The target is the aminoacrylate peracid reductase RutC, or possibly one domain of it. Its site brings together a short helix near the N-terminus, several loops, and parts of the strands and of a later helix. The binder is a 119-residue nanobody. All structures and binding outcomes described here are computed, not measured.

The target sequence is MRKRISTGSPWEPKVGYSRAVVVDDTIYISGTAGKGADVYAQTRDALATIDRVLADSGFSLSDVVQSRLVVADFDNWEAAARAHGEIYGEIRPAFSLVHALPFVDPEILVEVEAIAVRAAA

The starting nanobody is QVKLQESGGGLVQPGESLTLSCAVSVRNFRIHAMGWYRQAPGKQREMVASIFSDGDTNYLDSVKGRFTVSRDNTKNTVKLQMNSLKPEDTAIYYCNALPPGLDPENGYWGQGTQVTVSS

Modelled complex:
Amino acid sequence: MRKRISTGSPWEPKVGYSRAVVVDDTIYISGTAGKGADVYAQTRDALATIDRVLADSGFSLSDVVQSRLVVADFDNWEAAARAHGEIYGEIRPAFSLVHALPFVDPEILVEVEAIAVRAAA
Amino acid sequence: QVKLQESGGGLVQPGESLTLSCAVSVRNFRIHAMGWYRQAPGKQREMVASIFSDGDTNYLDSVKGRFTVSRDNTKNTVKLQMNSLKPEDTAIYYCNALPPGLDPENGYWGQGTQVTVSS
Repeated sequence: MRKRISTGSPWEPKVGYSRAVVVDDTIYISGTAGKGADVYAQTRDALATIDRVLADSGFSLSDVVQSRLVVADFDNWEAAARAHGEIYGEIRPAFSLVHALPFVDPEILVEVEAIAVRAAA
Repeated sequence: QVKLQESGGGLVQPGESLTLSCAVSVRNFRIHAMGWYRQAPGKQREMVASIFSDGDTNYLDSVKGRFTVSRDNTKNTVKLQMNSLKPEDTAIYYCNALPPGLDPENGYWGQGTQVTVSS
């Protein structure tokens, strides 16, 4: 079973992507930006958005098995990692932090990717 | 600072026309999908029209053929031409600027302009 999750964003049909894709008990969450004045705040907000997408899709944050931070503000990567650690400190998914050149919108300092797998009922 | 300012709302009779305008102050206007959303009392906000910098547009089915969205990438403005207005078009109309990577709820919103079509 495959289900595409949408926010209704006009970017989805334009670029050809979904907010997330559910395949059986696995959800693949697209790179997610957040609002905030700095990379710490943006990372926390992006993770809050991911938490909401998971909950709305029948998953929970504790189901996350892989997380990736894509950080454009490299000098402050430690702040992004701190925000991540505050949320995932007990869950501890597989993790990478990648330094990127600026995103299309230079105000975005980080995007967060996630894959979650829920236990079969 | 990001600022979106809508104008052009008002009270009109059924079948009349209005032009909404949005003056946009964002750092990279061309990378934003621009859109008009509306919200009637007691209803959820819905997308009415969207337009990309390359001119690609999308419309709510109920307004196709009646509404036309346009943008001026040199003046950083967006317009919504609303023809053949109906009472069900009555709503607060919001301008939205959405960069790639943000969900619509986290995009940039104006304060809204009221459009009322008398019954």

Residues are numbered sequentially along each chain, without an antibody numbering scheme. Each mutant is made from, and compared with, the best design so far, called the incumbent.

R27K/D56S is predicted to bind on par with the incumbent, here the starting design, which stays. In CDR1, lysine keeps the arginine's salt bridge to target E107. In CDR2, serine trades the aspartate's salt bridge to target K14 for a hydrogen bond. Both polar pairings survive, which may explain the tie.

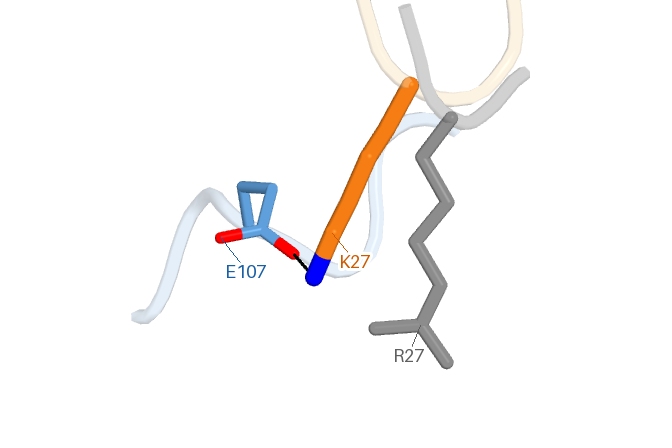
R27K beside target E107, with the old side chain in gray, the new one in orange and target residues in blue. The close-ups each come from a single predicted structure, whose polar contacts are dashed; the text follows the consensus of the predictions, so the two can differ.

P99S/G101Q against the incumbent gives the predicted advantage to the mutant, and both CDR3 replacements are carried forward. The proline only packs against target D105, whereas serine also hydrogen-bonds to it. The glycine's backbone hydrogen bond to target A33 is lost, but glutamine packs against target F103 and I108 and hydrogen-bonds to E111 and the D105 backbone. Polar side chains plausibly suit this partly acidic surface, although neither replacement can be credited alone.

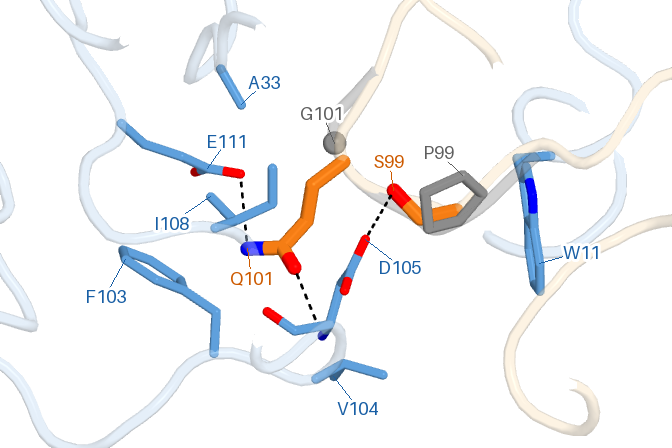
P99S and G101Q with target A33, F103, D105, I108 and E111.

With F52L/S99G, predicted affinity falls sharply. The CDR2 phenylalanine lies against target P10, W11 and K14, and leucine loses P10. Glycine gives up the serine's contacts with target D105 and only grazes W11. The mutant thus appears to loosen its hold on both helix and loop.

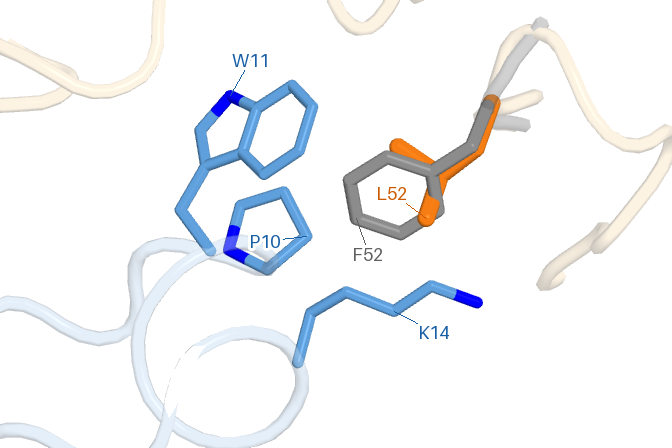
F52L with target P10, W11 and K14.

S99G/N106L is expected to be a poorer binder than the incumbent. Leucine rests against target K35 as the CDR3 asparagine does, but glycine again abandons target D105, and binder Q101 loses its hydrogen bond to that residue's backbone. A more flexible, less anchored CDR3 is a possible cause.

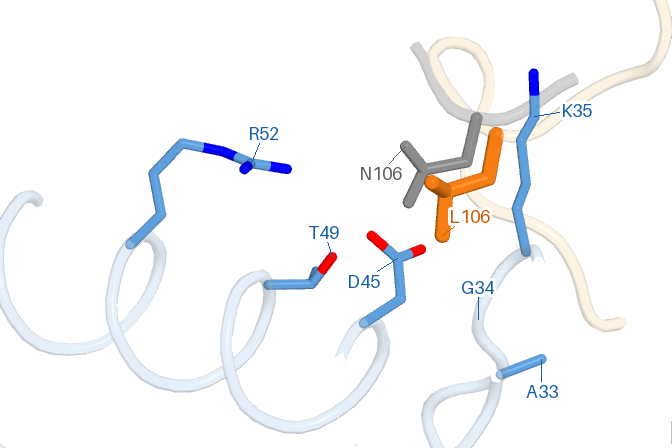
N106L near target G34, K35 and T49.

Between F52I/P104E and the incumbent, the predicted advantage lies with the incumbent. Isoleucine keeps target P10 and K14 but misses W11. The CDR3 proline packs against target T7 and S9, while glutamate merely brushes T7 and G8. Binder L98 also stops packing on target W11, so poorer coverage of the tryptophan may contribute.

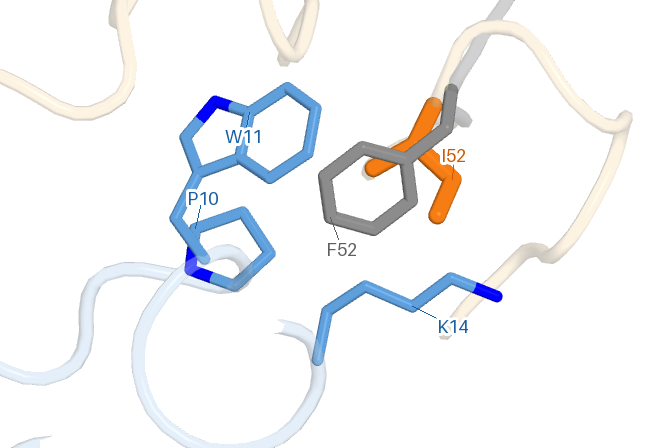
F52I with target P10, W11 and K14.

F52L/Y108N lowers predicted affinity. Leucine retains target P10 and K14, this time losing W11. The CDR3 tyrosine has only a glancing contact with target E107, and asparagine has no stable partner. The contacts point toward position 52, without separating the replacements.

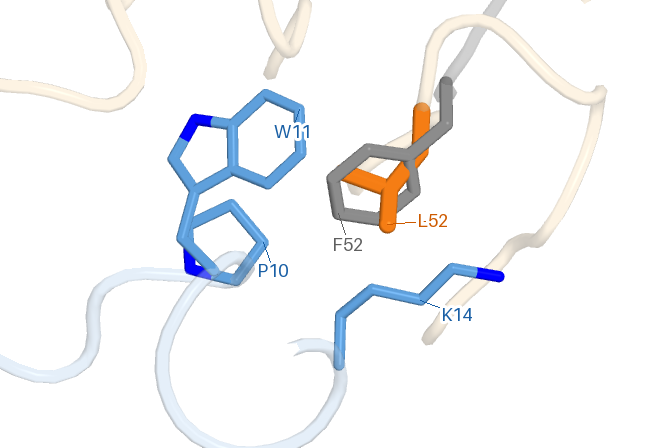
F52L beside target P10, W11 and K14.

A33V is predicted to bind about as well as the incumbent and is not retained. The CDR1 alanine packs against target W11, and valine reaches P10 as well. There seems to be room for a slightly larger hydrophobic group, but no evident reward.

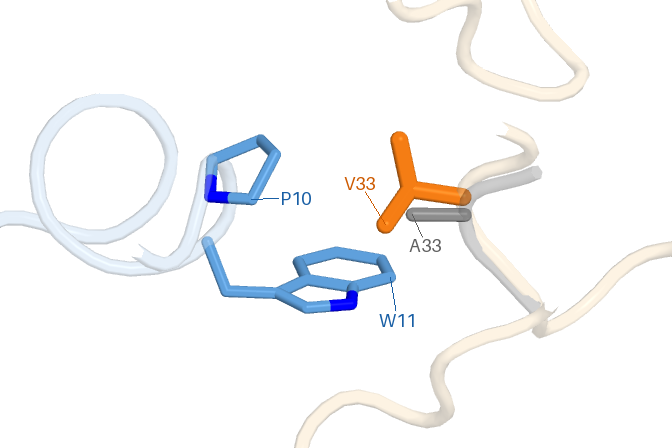
A33V with target P10 and W11.

L98Y against the incumbent leaves the incumbent with a large predicted advantage. This CDR3 position keeps its backbone hydrogen bond to target W11, but the side chain now packs against P10 instead of the tryptophan. Since the replacement stands alone, it suggests that leucine's fit against W11 matters and that a bulkier ring cannot reproduce it.

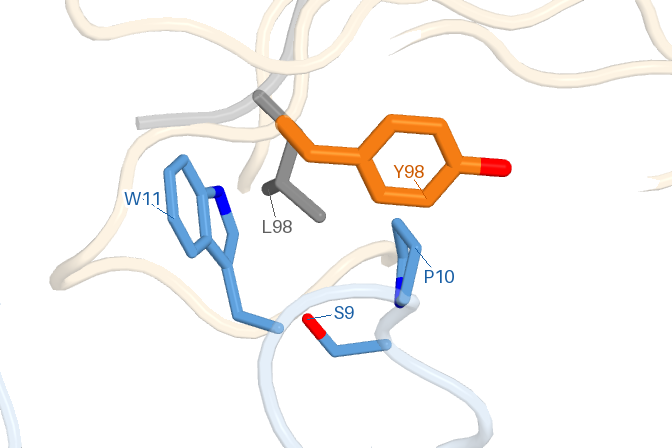
L98Y with target S9, P10 and W11.

With S99G/D103Y, predicted affinity drops steeply. Glycine once more forfeits target D105. The CDR3 aspartate packs against target T7 and forms a salt bridge with R19, whereas tyrosine leaves both for I108. Binder E105 also loses its salt bridge to target R52. The added hydrophobic contact seems a poor exchange for these polar pairings.

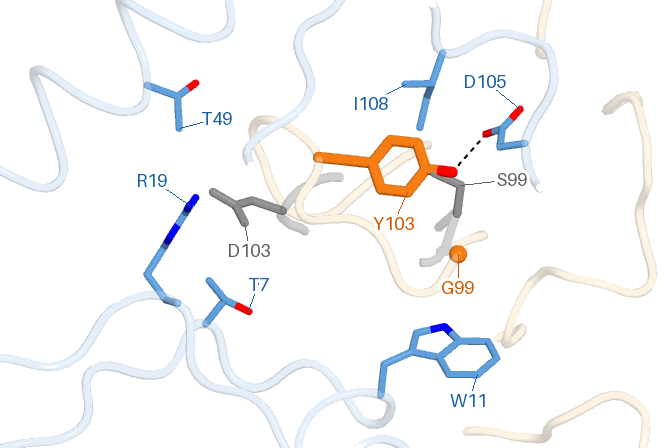
S99G and D103Y with target T7, R19, D105 and I108.

I31N/S50W is computed to be level with the incumbent and is set aside. In CDR1, isoleucine packs against target V104 and D105; asparagine keeps V104 and adds a hydrogen bond to its backbone. In CDR2, tryptophan touches target P10, as serine does in the starting design. Both positions may be tolerant, or their effects may cancel.

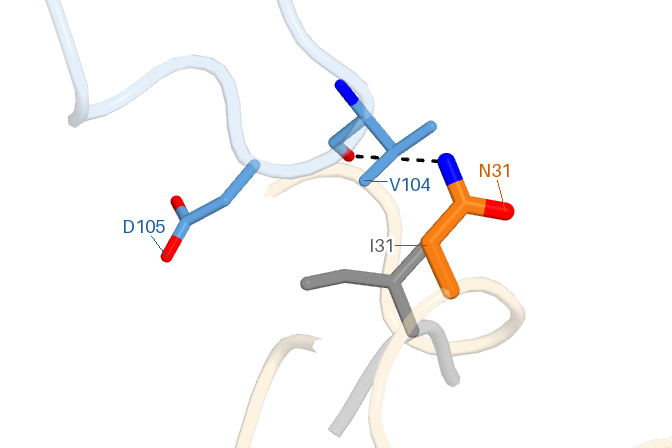
I31N with target V104 and D105.

Set against L98D/Y108N, the incumbent holds the predicted advantage. Aspartate, like tyrosine at position 98, keeps the backbone hydrogen bond to target W11 but shifts its packing to P10. Asparagine drops the faint contact with target E107, and binder S99 loses target D105. A carboxylate is probably a poor substitute for leucine beside an indole ring.

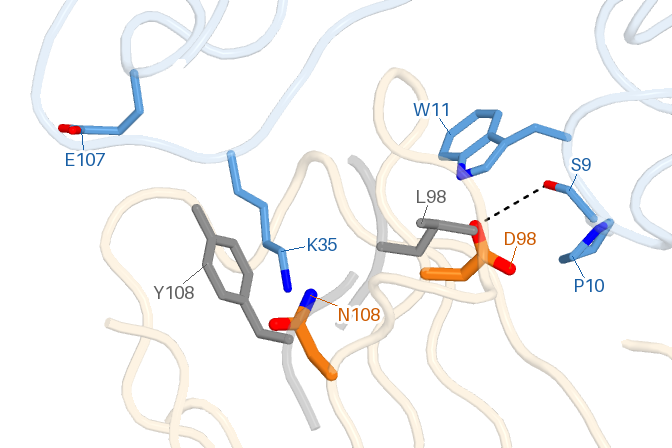
L98D and Y108N with target P10, W11 and E107.

D103L/P104Q brings predicted affinity down. Leucine packs against target Y17 and R19 but cannot form the aspartate's salt bridge, and glutamine keeps target T7 while losing the proline's contact with S9. Binder E105 switches its salt bridge from target R52 to R19, a rearrangement that apparently does not compensate.

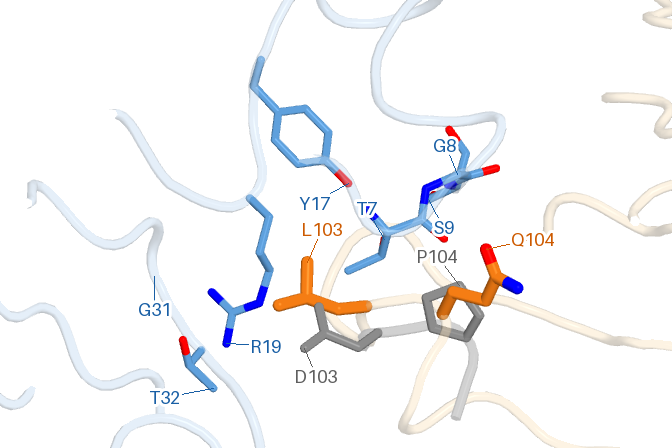
D103L and P104Q with target T7, S9, Y17 and R19.

D54Y/P100M is predicted to be a poorer binder than the incumbent. The CDR2 aspartate forms a salt bridge with target K14, whereas tyrosine finds no lasting contact. In CDR3, methionine keeps the proline's packing on target W11, exchanges V104 for V15 and Y17, and makes a backbone hydrogen bond to Y17. The lost charge pair or the lost rigidity of proline could outweigh these additions.

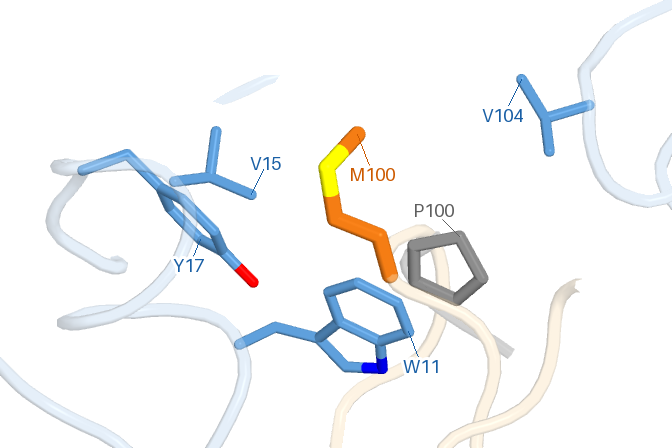
P100M with target W11, V15, Y17 and V104.

R27Q against the incumbent is a predicted tie, and arginine stays. Glutamine loses the packing on target P106 and the salt bridge to E107, which it now scarcely reaches. That charge pair therefore seems to contribute little, perhaps because it lies at the rim of the site.

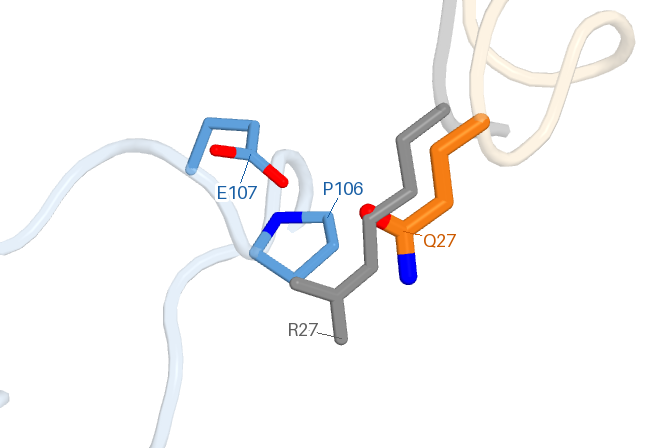
R27Q with target P106 and E107.

With L102R, predicted affinity rises, and this mutant becomes the incumbent. The CDR3 leucine packs against target A33 and I108. Arginine gives up A33 but keeps I108, forms a salt bridge with D105 and hydrogen-bonds to the G34 backbone. Binder P100 also gains a backbone hydrogen bond to target Y17. Arginine probably suits this position because its long stem preserves packing while its charged tip reaches polar partners.

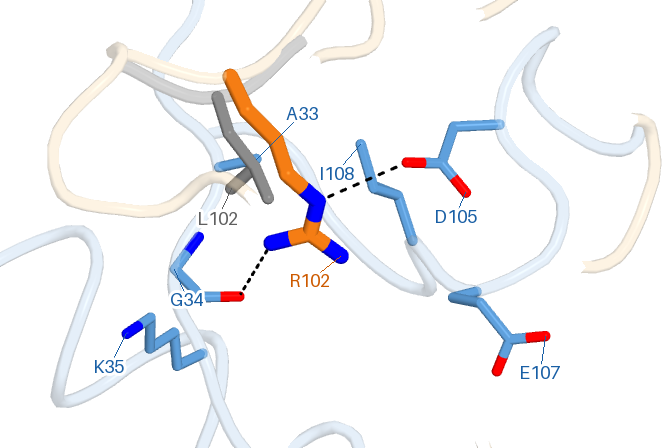
L102R with target A33, G34, D105 and I108.

F52L alone is expected to be a poorer binder than the new incumbent. Leucine touches target P10, W11 and K14 just as phenylalanine does, so the contacts do not explain the decline. A flat aromatic ring may cover this helix better than a branched aliphatic chain, an inference consistent with the earlier leucine and isoleucine mutants.

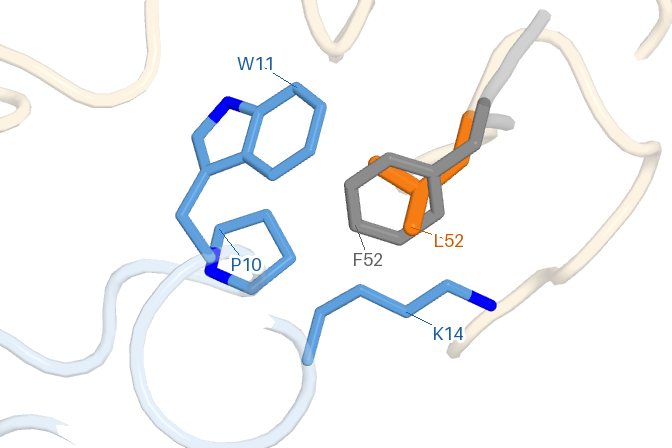
F52L against target P10, W11 and K14.

A33V, compared with the new incumbent, is again a predicted tie and is not kept. Valine adds target P10 to the alanine's contact with W11, as before. An additional contact need not bring a computed gain.

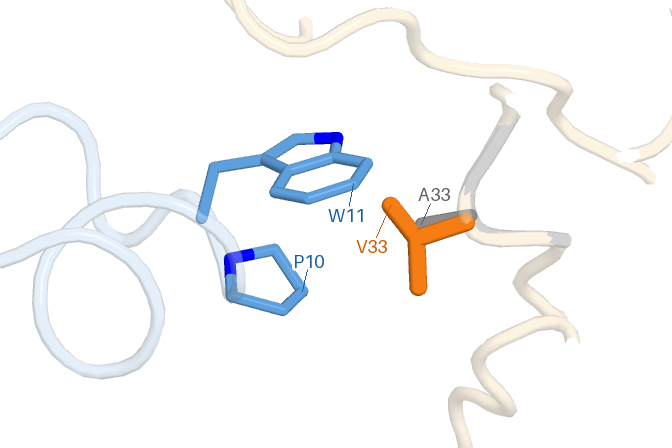
A33V beside target P10 and W11.

With L98Y/P104S, predicted affinity is far lower. Tyrosine keeps the backbone hydrogen bond to target W11 but packs on S9 and P10 in place of the tryptophan. Serine leaves the proline's partners, target T7 and S9, and hydrogen-bonds to D45 and, through its backbone, to R52. The result resembles that of L98Y alone, so the share of P104S remains uncertain.

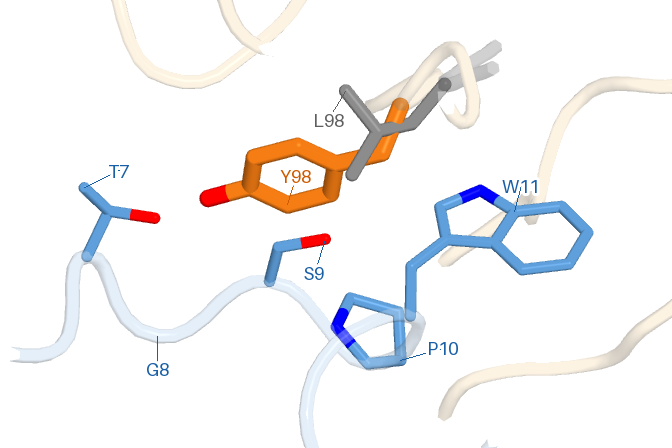
L98Y with target S9, P10 and W11.

The best design overall carries P99S/G101Q/L102R, all in CDR3. It is predicted to bind far better than the starting nanobody, although its modelled interface is only moderately certain.

Its sequence is QVKLQESGGGLVQPGESLTLSCAVSVRNFRIHAMGWYRQAPGKQREMVASIFSDGDTNYLDSVKGRFTVSRDNTKNTVKLQMNSLKPEDTAIYYCNALSPQRDPENGYWGQGTQVTVSS

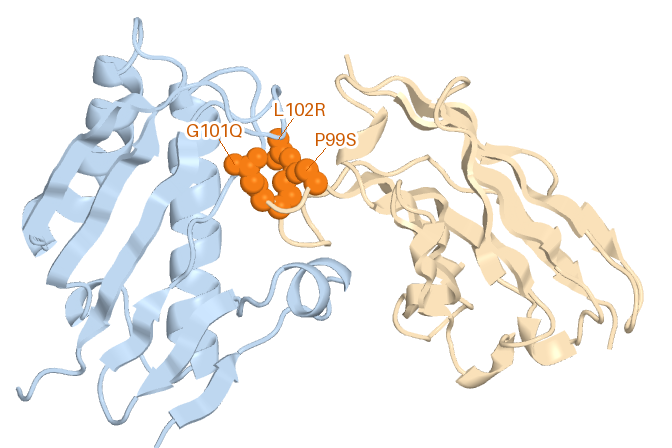
The final complex, with the target in pale blue, the binder in pale orange and the side chains that differ from the start as orange spheres.

The predictions favor a binder that combines close hydrophobic packing on the target's N-terminal helix with polar contacts around target D105. At the helix, they favor aromatic phenylalanine at binder position 52 and leucine at 98, both against target W11. Around D105, they favor a small hydrogen-bonding serine at binder position 99, a longer polar glutamine at 101 that reaches target E111, and a positively charged arginine at 102. The serine and glutamine are supported as a pair, and the arginine on its own.

Less directly, since the evidence comes from combined replacements, the predictions favor keeping the binder's aspartates at 54 and 103, opposite target K14 and R19, and its prolines at 100 and 104. Binder positions 27 and 33 tolerate the changes tried, as 31, 50 and 56 appear to do. The predictions weigh against an aliphatic side chain at 52, tyrosine or aspartate at 98, and probably glycine at 99, and more generally against new contacts gained at the expense of packing on target W11 or pairing with target D105.